The target is a bacterial GIY-YIG domain-containing protein: MYYVYVLKNEEGELYIGQTSDLKARLKAHNEAKNRSTRGHRWEVVYYEAYKAKEDALDRERQLKKHGQAKRWLKQRIARSLQSST

The starting binder is a nanobody, numbered sequentially along its chain: QVQLVESGGGLVQAGGSLRLSCAASGNLSNVLTMGWYRQTPGSQRELVATINYFRGRFAGNTNYVDSVKGRFTISGDNAKNTVYLQMSSLKPEDTAVYYCNLLRLPPYRDRLEAYWGQGTQVTVSS

Predicted starting complex, target first:
Amino acid sequence: MYYVYVLKNEEGELYIGQTSDLKARLKAHNEAKNRSTRGHRWEVVYYEAYKAKEDALDRERQLKKHGQAKRWLKQRIARSLQSST
Amino acid sequence: QVQLVESGGGLVQAGGSLRLSCAASGNLSNVLTMGWYRQTPGSQRELVATINYFRGRFAGNTNYVDSVKGRFTISGDNAKNTVYLQMSSLKPEDTAVYYCNLLRLPPYRDRLEAYWGQGTQVTVSS
């Protein structure tokens, strides 16, 4: 399966990516931040899965562009974007 | 850029009710949610309730912390851009400063913007 995902960090920054191994990708994002250059912690707030790689790539491109798909997703996951504290 | 004006706090006996209000003004484009957090001295703020917001309208999508479910109701007035927290069956553990919160996510930035009111004290006596 090929995943298109959204991460959020402690400052409320979002990141959109694509991977075939979401756990490994999240670990890589957090390890790069732990090496003192950025100092951020990332959590997954949303993902979707595609059988075909090209479908995932097309979706990633669609979500990275400013447009309706990104706006609808942000609104759809508004509760997942909230901090519990 | 965004101003939040809270009202409706005060002292109430256990079992009583209060209604909090929060009027939003300023740049309300790309608001995702409005709601309330609460905080006691020495603790982090905790989410109490949120309601989704889209293009000047409060949506019916709400979220509540478990400890207030069935007792608190969040709602909004679209014309006034005002969110309400109806608090019923109040308990001493509900005593806190209640902060209005507004969350924006502008289209050209992938960074959430959080705005906070000044806070209103709610005190529930036994």

All structures and binding effects described here are computed predictions, and none has been measured.

What happens when the binder takes three mutations, threonine 50 to serine, tyrosine 53 to glutamate and proline 107 to histidine? The result is a predicted gain, and this candidate becomes the template, the design on which further mutations are made. In CDR3, Pro107 only grazed the target, whereas His107 hydrogen-bonds to the backbone of target His66 and rests against Arg71. In CDR2, Ser50 gains a hydrogen bond to target Gln82, while the binder's Tyr37 loses one. Binder positions 53 and 54 loosen their hold on target Gln75. The new contacts seem to outweigh these losses, though no single mutation can be credited.

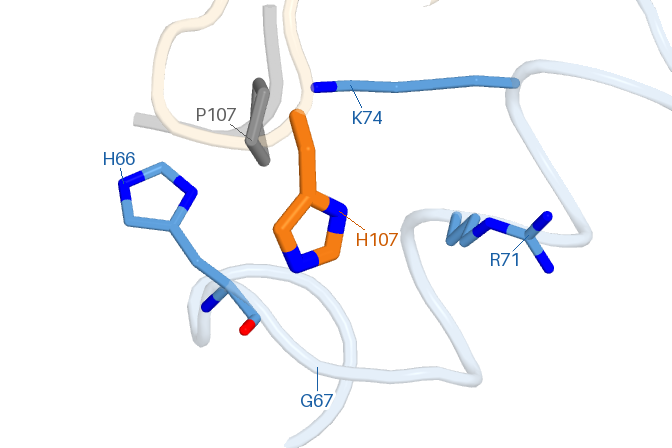
Proline 107 to histidine, with the old side chain in gray, the new one in orange and target His66, Gly67, Arg71 and Lys74 in blue. In every panel, a dashed line is a polar contact in that particular model; the description keeps to bonds found in a majority of the models.

How does CDR3 respond to leucine 103 to isoleucine with arginine 111 to proline? The candidate is predicted to bind far worse, with no reliable placement on the target. In the template, Leu103 lies against target Leu81 and Gln82, and Arg111 pairs with target Glu11 and touches Glu13. Proline removes that charge and restricts the backbone, while isoleucine branches closer to the main chain. Either could upset the loop.

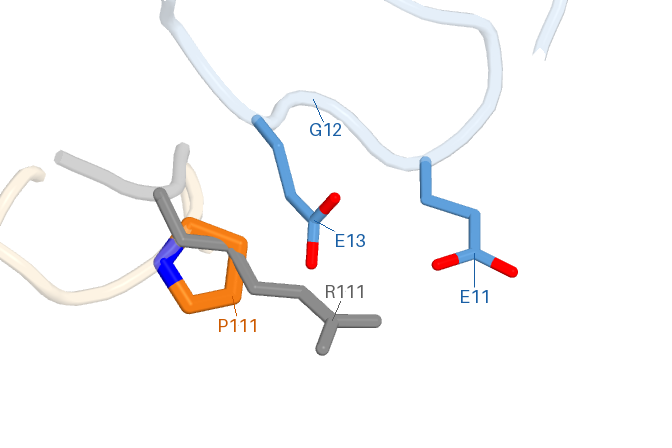
Arginine 111 to proline, overlaid on the template beside target Glu11, Gly12 and Glu13.

What about threonine 33 to aspartate, asparagine 52 to phenylalanine and aspartate 110 to proline, one in each CDR? They bring a large predicted loss and leave the binding geometry uncertain. Asn52 made little contact, but Thr33 hydrogen-bonded to target Gln82. Asp110 formed salt bridges with target Lys70 and Lys74 and paired its backbone with that of Leu14. Proline has neither a charge nor an amide hydrogen, making it a plausible culprit.

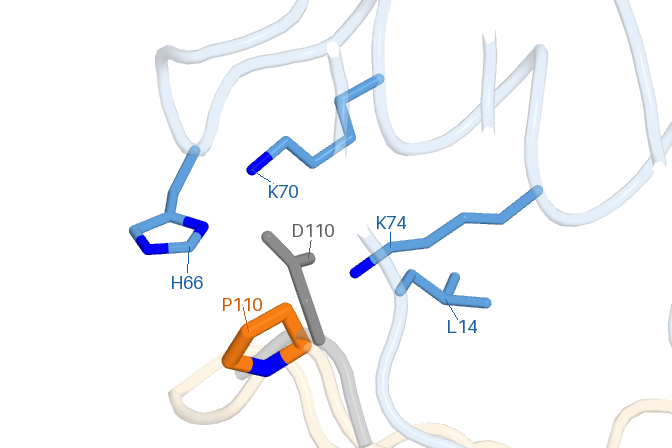
Aspartate 110 to proline, overlaid on the template near target Leu14, His66, Lys70 and Lys74.

Where do glutamate 53 to lysine, leucine 103 to valine and arginine 109 to leucine leave the binder? It comes out far behind in the prediction, without a dependable model of the complex. Valine may be too short to reach target Leu81 and Gln82 as Leu103 did. Glu53 hardly met the target, and Arg109 bonded to target Lys74 through its own backbone, so the contacts say little about those side chains.

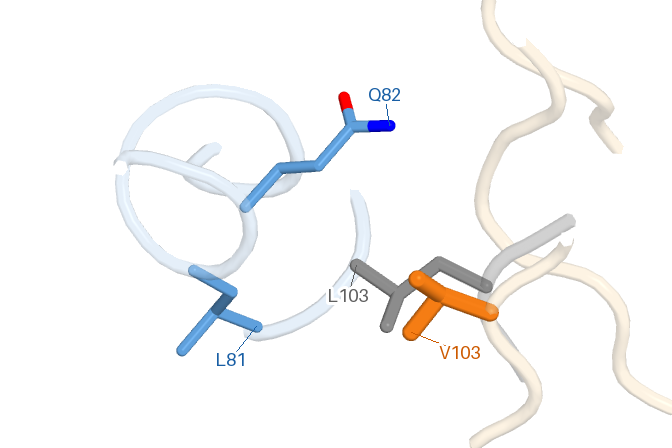
Leucine 103 to valine, with target Leu81 and Gln82.

What follows from threonine 33 to histidine, leucine 103 to methionine and proline 106 to isoleucine? The set is predicted to be strongly deleterious, and no clear bound arrangement emerges. Thr33 and Leu103 both touched target Gln82, where a bulky ring and a longer chain may fit poorly. Pro106 only brushed target Lys74, but its rigidity could help shape CDR3.

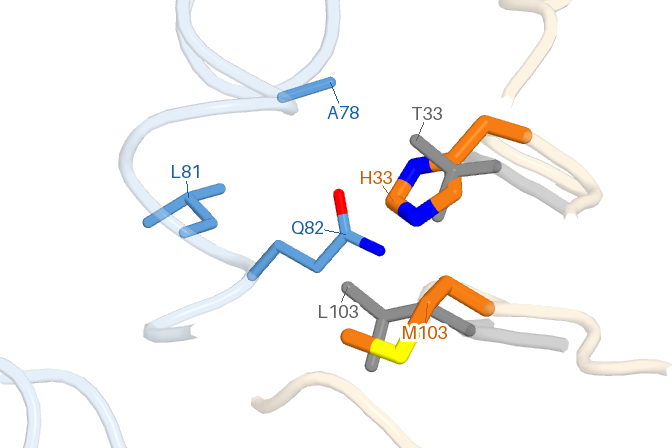
Threonine 33 to histidine and leucine 103 to methionine, with target Ala78, Leu81 and Gln82.

How does a candidate with serine 50 to glycine, aspartate 110 to phenylalanine and leucine 112 to phenylalanine fare? It shows a large predicted loss and cannot be placed with confidence. It gives up the hydroxyl that bonded to target Gln82 and the charge that paired with Lys70 and Lys74. In CDR3, Leu112 nestled among target Lys8, Gly12 and Leu81, with its backbone bonded to that of Gly12, and an aromatic ring may crowd that spot.

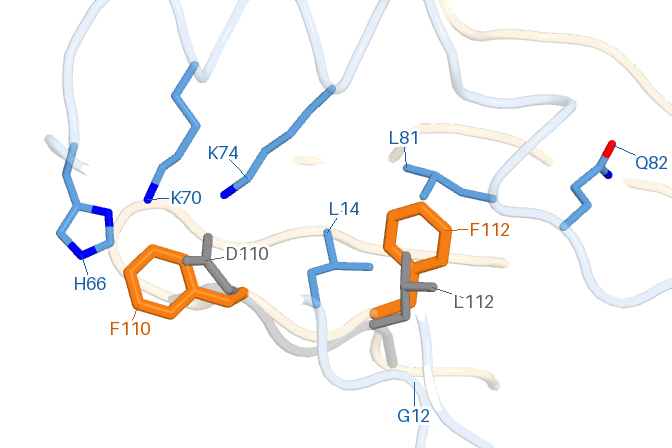
Aspartate 110 and leucine 112, each to phenylalanine, overlaid on the template with target Gly12, Leu14, Lys70, Lys74 and Leu81.

What is the effect of proline 106 to phenylalanine, tyrosine 108 to phenylalanine and aspartate 110 to serine? Binding is predicted to be far worse. Tyr108 scarcely reached the target, while Phe108 settles against target Ile16, Lys70, Leu73, Lys74 and Ile77, and the backbone of Phe106 bonds to target Lys74. However, Ser110 loses the salt bridges and the backbone bond to target Leu14, and the binder's His107 and Arg109 also lose contacts. Added hydrophobic packing apparently cannot make up for these losses.

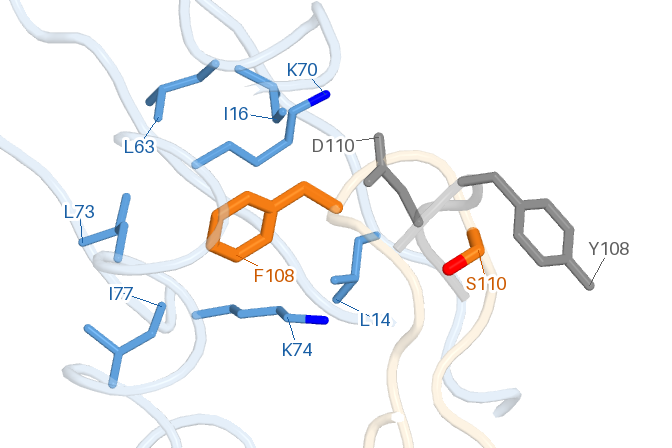
Tyrosine 108 to phenylalanine and aspartate 110 to serine, with the template overlaid on the new pose near target Leu14, Ile16, Lys70, Leu73, Lys74 and Ile77.

And if the mutations are serine 50 to valine, tyrosine 108 to arginine and aspartate 110 to glutamate? The candidate falls far behind in the prediction, with its position unresolved. Glutamate keeps the charge of Asp110 but is longer, so geometry may matter as well as charge. Alternatively, valine cannot keep the hydrogen bond to target Gln82, and arginine may be repelled by the nearby target lysines.

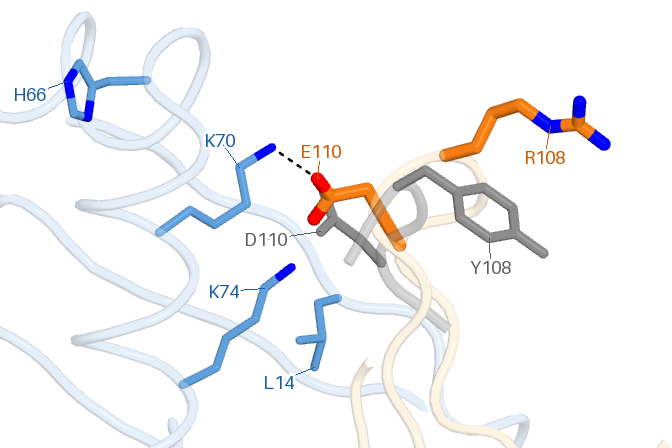
Aspartate 110 to glutamate and tyrosine 108 to arginine, with target Leu14, His66, Lys70 and Lys74.

What comes of tyrosine 108 to aspartate with leucine 112 to glutamate? This pair is predicted to be highly deleterious and yields no trustworthy complex. Tyr108 had only a glancing contact with target His66, so suspicion falls more on position 112. Setting a carboxylate against target Leu81, where leucine used to sit, would probably be costly because charged groups resist losing their surrounding water.

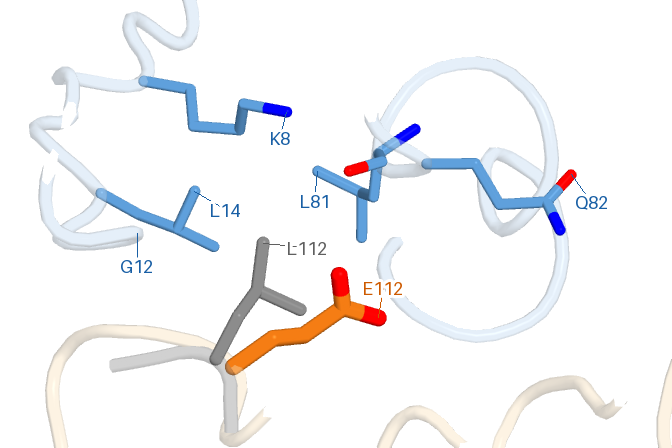
Leucine 112 to glutamate, overlaid on the template among target Lys8, Gly12, Leu14, Leu81 and Gln82.

How do aspartate 110 to asparagine and arginine 111 to aspartate compare with the template? They give a large predicted loss, with no settled binding mode. Asparagine keeps roughly the shape of aspartate but cannot form salt bridges with target Lys70 and Lys74. Asp111 puts a negative charge where arginine faced target Glu11 and Glu13. Both mutations plausibly spoil the match of charges.

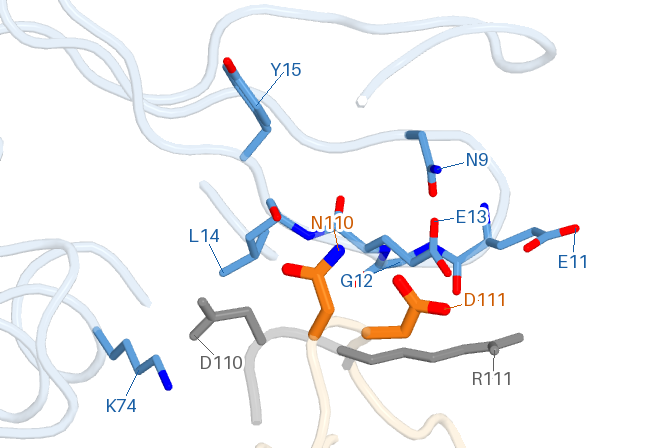
Aspartate 110 to asparagine and arginine 111 to aspartate, overlaid on the template near target Glu11, Glu13, Leu14 and Lys74.

What do leucine 105 to glycine and arginine 109 to glutamate do? Together they are predicted to be beneficial, and both enter the template. Gly105 gives up the packing of leucine against target Leu14 and Lys74, while Glu109 keeps the backbone hydrogen bond to target Lys74. The binder's Leu112 now reaches target Leu14, Thr33 meets target Ala78, and Tyr108 meets target Gly67. Meanwhile, Asp110 keeps its salt bridge to target Lys70 but loses the one to Lys74, and Arg111 leaves target Glu13. Glycine may let CDR3 settle differently, and glutamate may suit the lysine-rich surface.

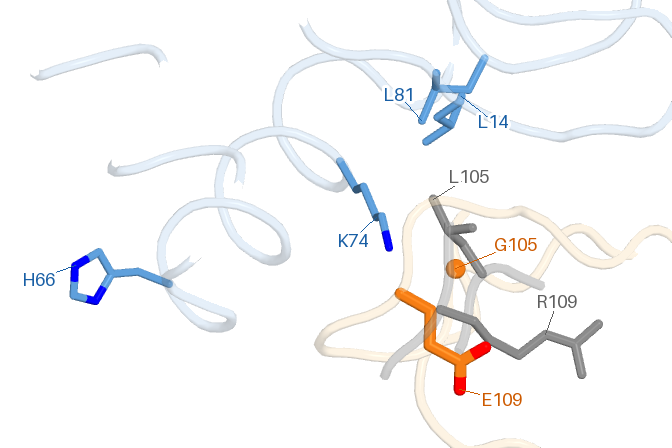
Leucine 105 to glycine and arginine 109 to glutamate, with target Leu14, His66, Lys74 and Leu81.

How does this template take glycine 105 to leucine, histidine 107 to glycine and aspartate 110 to glycine? The candidate is predicted to bind much worse and finds no convincing position. Leu105 was compatible with a defined complex earlier, so the new glycines are likelier causes. They remove the contacts of His107 with target Arg71 and the salt bridge from Asp110 to target Lys70, and may leave the loop too flexible.

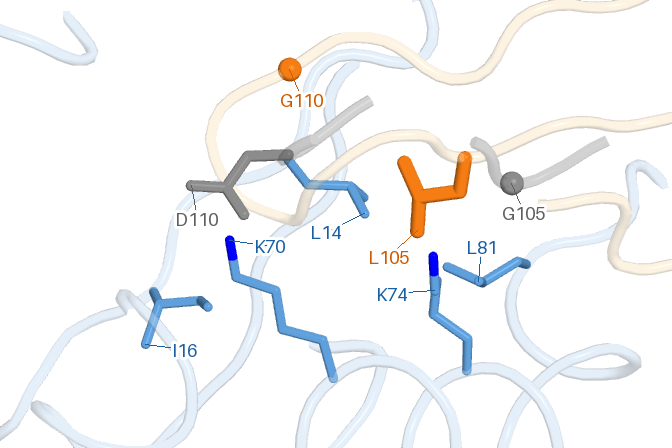
Aspartate 110 to glycine and glycine 105 to leucine, with target Leu14, Ile16, Lys70, Lys74 and Leu81.

What results from threonine 33 to leucine, asparagine 52 to tyrosine and tyrosine 108 to aspartate? This candidate comes out ahead in the prediction and becomes the template. Leu33 gives up the hydrogen bond to target Gln82 but lies against Arg79 as well as Ala78 and Gln82. Tyr52 rests on target Ala78, which asparagine barely reached, and the binder's framework Leu47 gains contacts with target Gln82 and Ser84. Better nonpolar coverage of the target helix is a reasonable explanation. Asp108 touches target Gly67 as tyrosine did, and its acceptance here suggests that Glu112 drove the earlier loss in which both appeared.

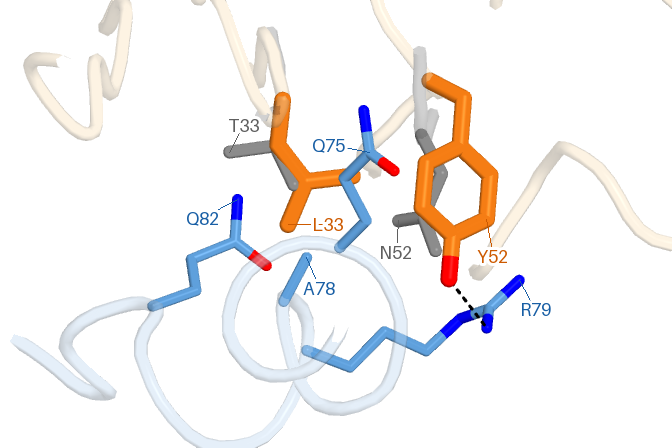
Threonine 33 to leucine and asparagine 52 to tyrosine, with target Gln75, Ala78, Arg79 and Gln82.

What does aspartate 108 to glutamine do on its own? It causes a predicted loss, so Asp108 stays. Both side chains touch target Gly67, but with glutamine the binder's Leu33 loses contact with target Arg79, and Tyr37 no longer lies against target Ser83. The local contacts do not explain the difference, although a negative charge may be useful near target Lys70.

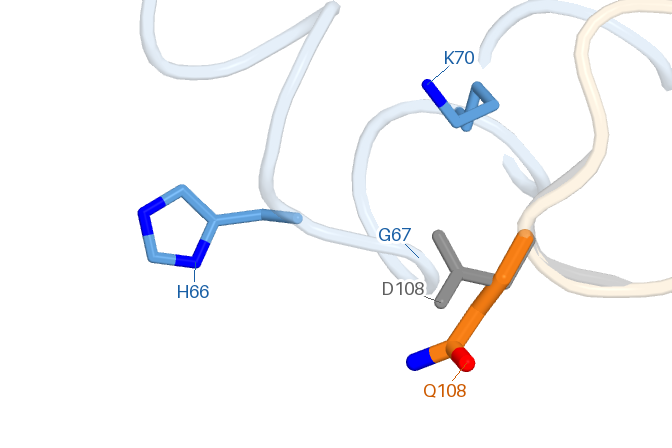
Aspartate 108 to glutamine, with target His66, Gly67 and Lys70.

How about leucine 32 to alanine, glycine 105 to lysine and leucine 112 to asparagine? A large predicted loss follows, and the complex is poorly defined. In CDR1, Leu32 leaned on target Lys74 and Gln75, which alanine may not reach. Lys105 brings a positive charge toward target Lys74, and Asn112 offers a polar group to target Leu14 and Leu81. Any of these could contribute.

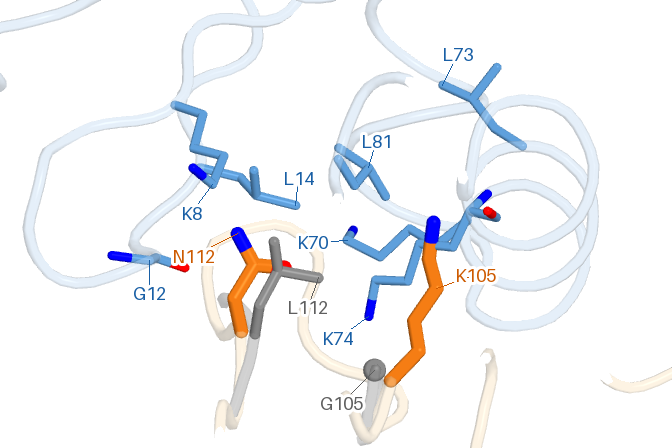
Leucine 112 to asparagine and glycine 105 to lysine, overlaid on the template with target Lys8, Gly12, Leu14, Lys74 and Leu81.

Where does a candidate with leucine 32 to tyrosine, leucine 33 to proline and leucine 112 to isoleucine land? It lands far behind in the prediction, with no reliable structure to inspect. Proline may distort CDR1 where Leu33 covered target Ala78, Arg79 and Gln82, and tyrosine adds bulk next door. Isoleucine keeps position 112 nonpolar but presents a different shape to target Leu14 and Leu81.

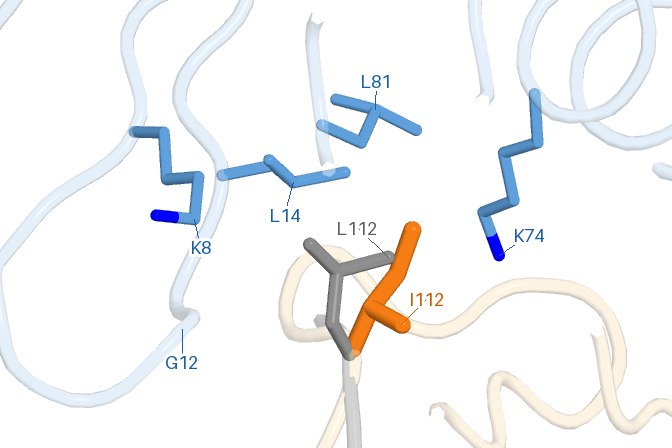
Leucine 112 to isoleucine, overlaid on the template beside target Lys8, Gly12, Leu14, Lys74 and Leu81.

What if the mutations are leucine 32 to isoleucine and leucine 112 to phenylalanine? They are predicted to be strongly deleterious, leaving the binder's placement in doubt. Both positions stay hydrophobic, which suggests that shape matters, either for Leu32 against target Lys74 and Gln75 or for Leu112 beside target Leu14 and Leu81. The two effects cannot be separated here.

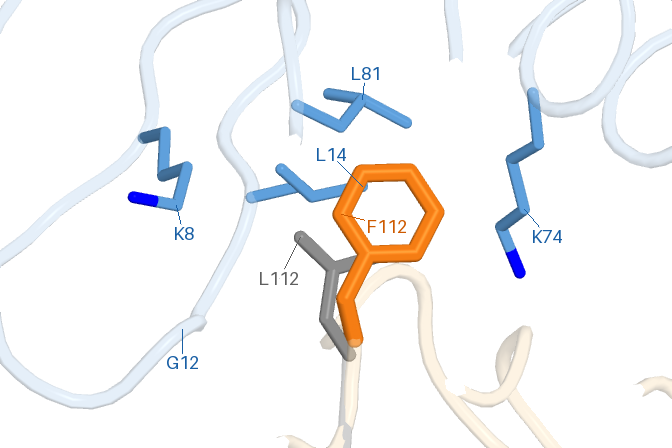
Leucine 112 to phenylalanine, overlaid on the template beside target Lys8, Gly12, Leu14, Lys74 and Leu81.

What does histidine 107 to tyrosine do on its own? The candidate is predicted to bind better, and the mutation is kept. In the template, His107 packed only against target Gly67. Tyr107 spans target Gly67, Gln68 and Arg71 and hydrogen-bonds to the backbone of Gln68. The binder's Asn30 also gains a hydrogen bond to target Arg71, while Leu33 leaves target Arg79 and Leu47 loses its backbone bond to target Ser84. The larger ring seems better able to cover this end of the helix.

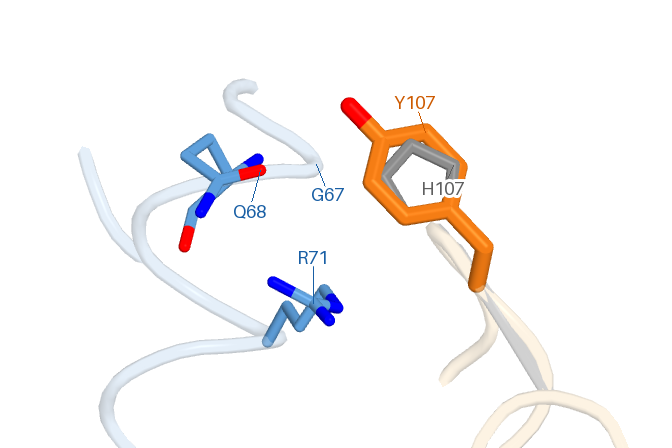
Histidine 107 to tyrosine, with target Gly67, Gln68 and Arg71.

This candidate is the best overall and is predicted to bind far better than the starting nanobody. It carries Leu33, Ser50, Tyr52, Glu53, Gly105, Tyr107, Asp108 and Glu109.

Its sequence is: QVQLVESGGGLVQAGGSLRLSCAASGNLSNVLLMGWYRQTPGSQRELVASIYEFRGRFAGNTNYVDSVKGRFTISGDNAKNTVYLQMSSLKPEDTAVYYCNLLRGPYDEDRLEAYWGQGTQVTVSS

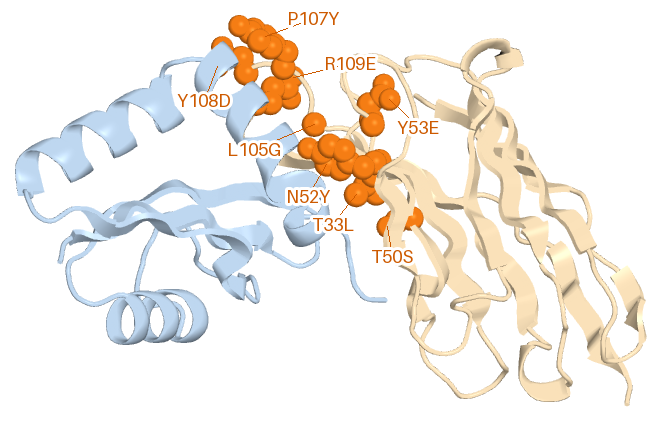
The whole final complex, with the target in pale blue, the binder in pale orange and the side chains that differ from the start as orange spheres.

Against this target, the predictions favor a CDR3 that pairs its backbone with target Gly12 and Leu14, with aspartate at 110 facing target Lys70 and leucine at 112 fitted among target Lys8, Leu14 and Leu81. They also favor leucine at 103 against target Leu81 and at 32 against target Lys74 and Gln75. Every candidate that alters one of these four binder positions shows a large predicted loss, even with a similar side chain, although none is mutated alone.

Single mutations support tyrosine over histidine at 107 and aspartate over glutamine at 108. Combined mutations support leucine at 33 and tyrosine at 52 over the helix around target Ala78, along with glycine at 105 and glutamate at 109. The predictions argue against removing the charge at 110, putting polar or bulkier residues at 112, replacing the binder's Arg111 with proline or aspartate, and trading the backbone pairing and salt bridges of CDR3 for extra hydrophobic contact.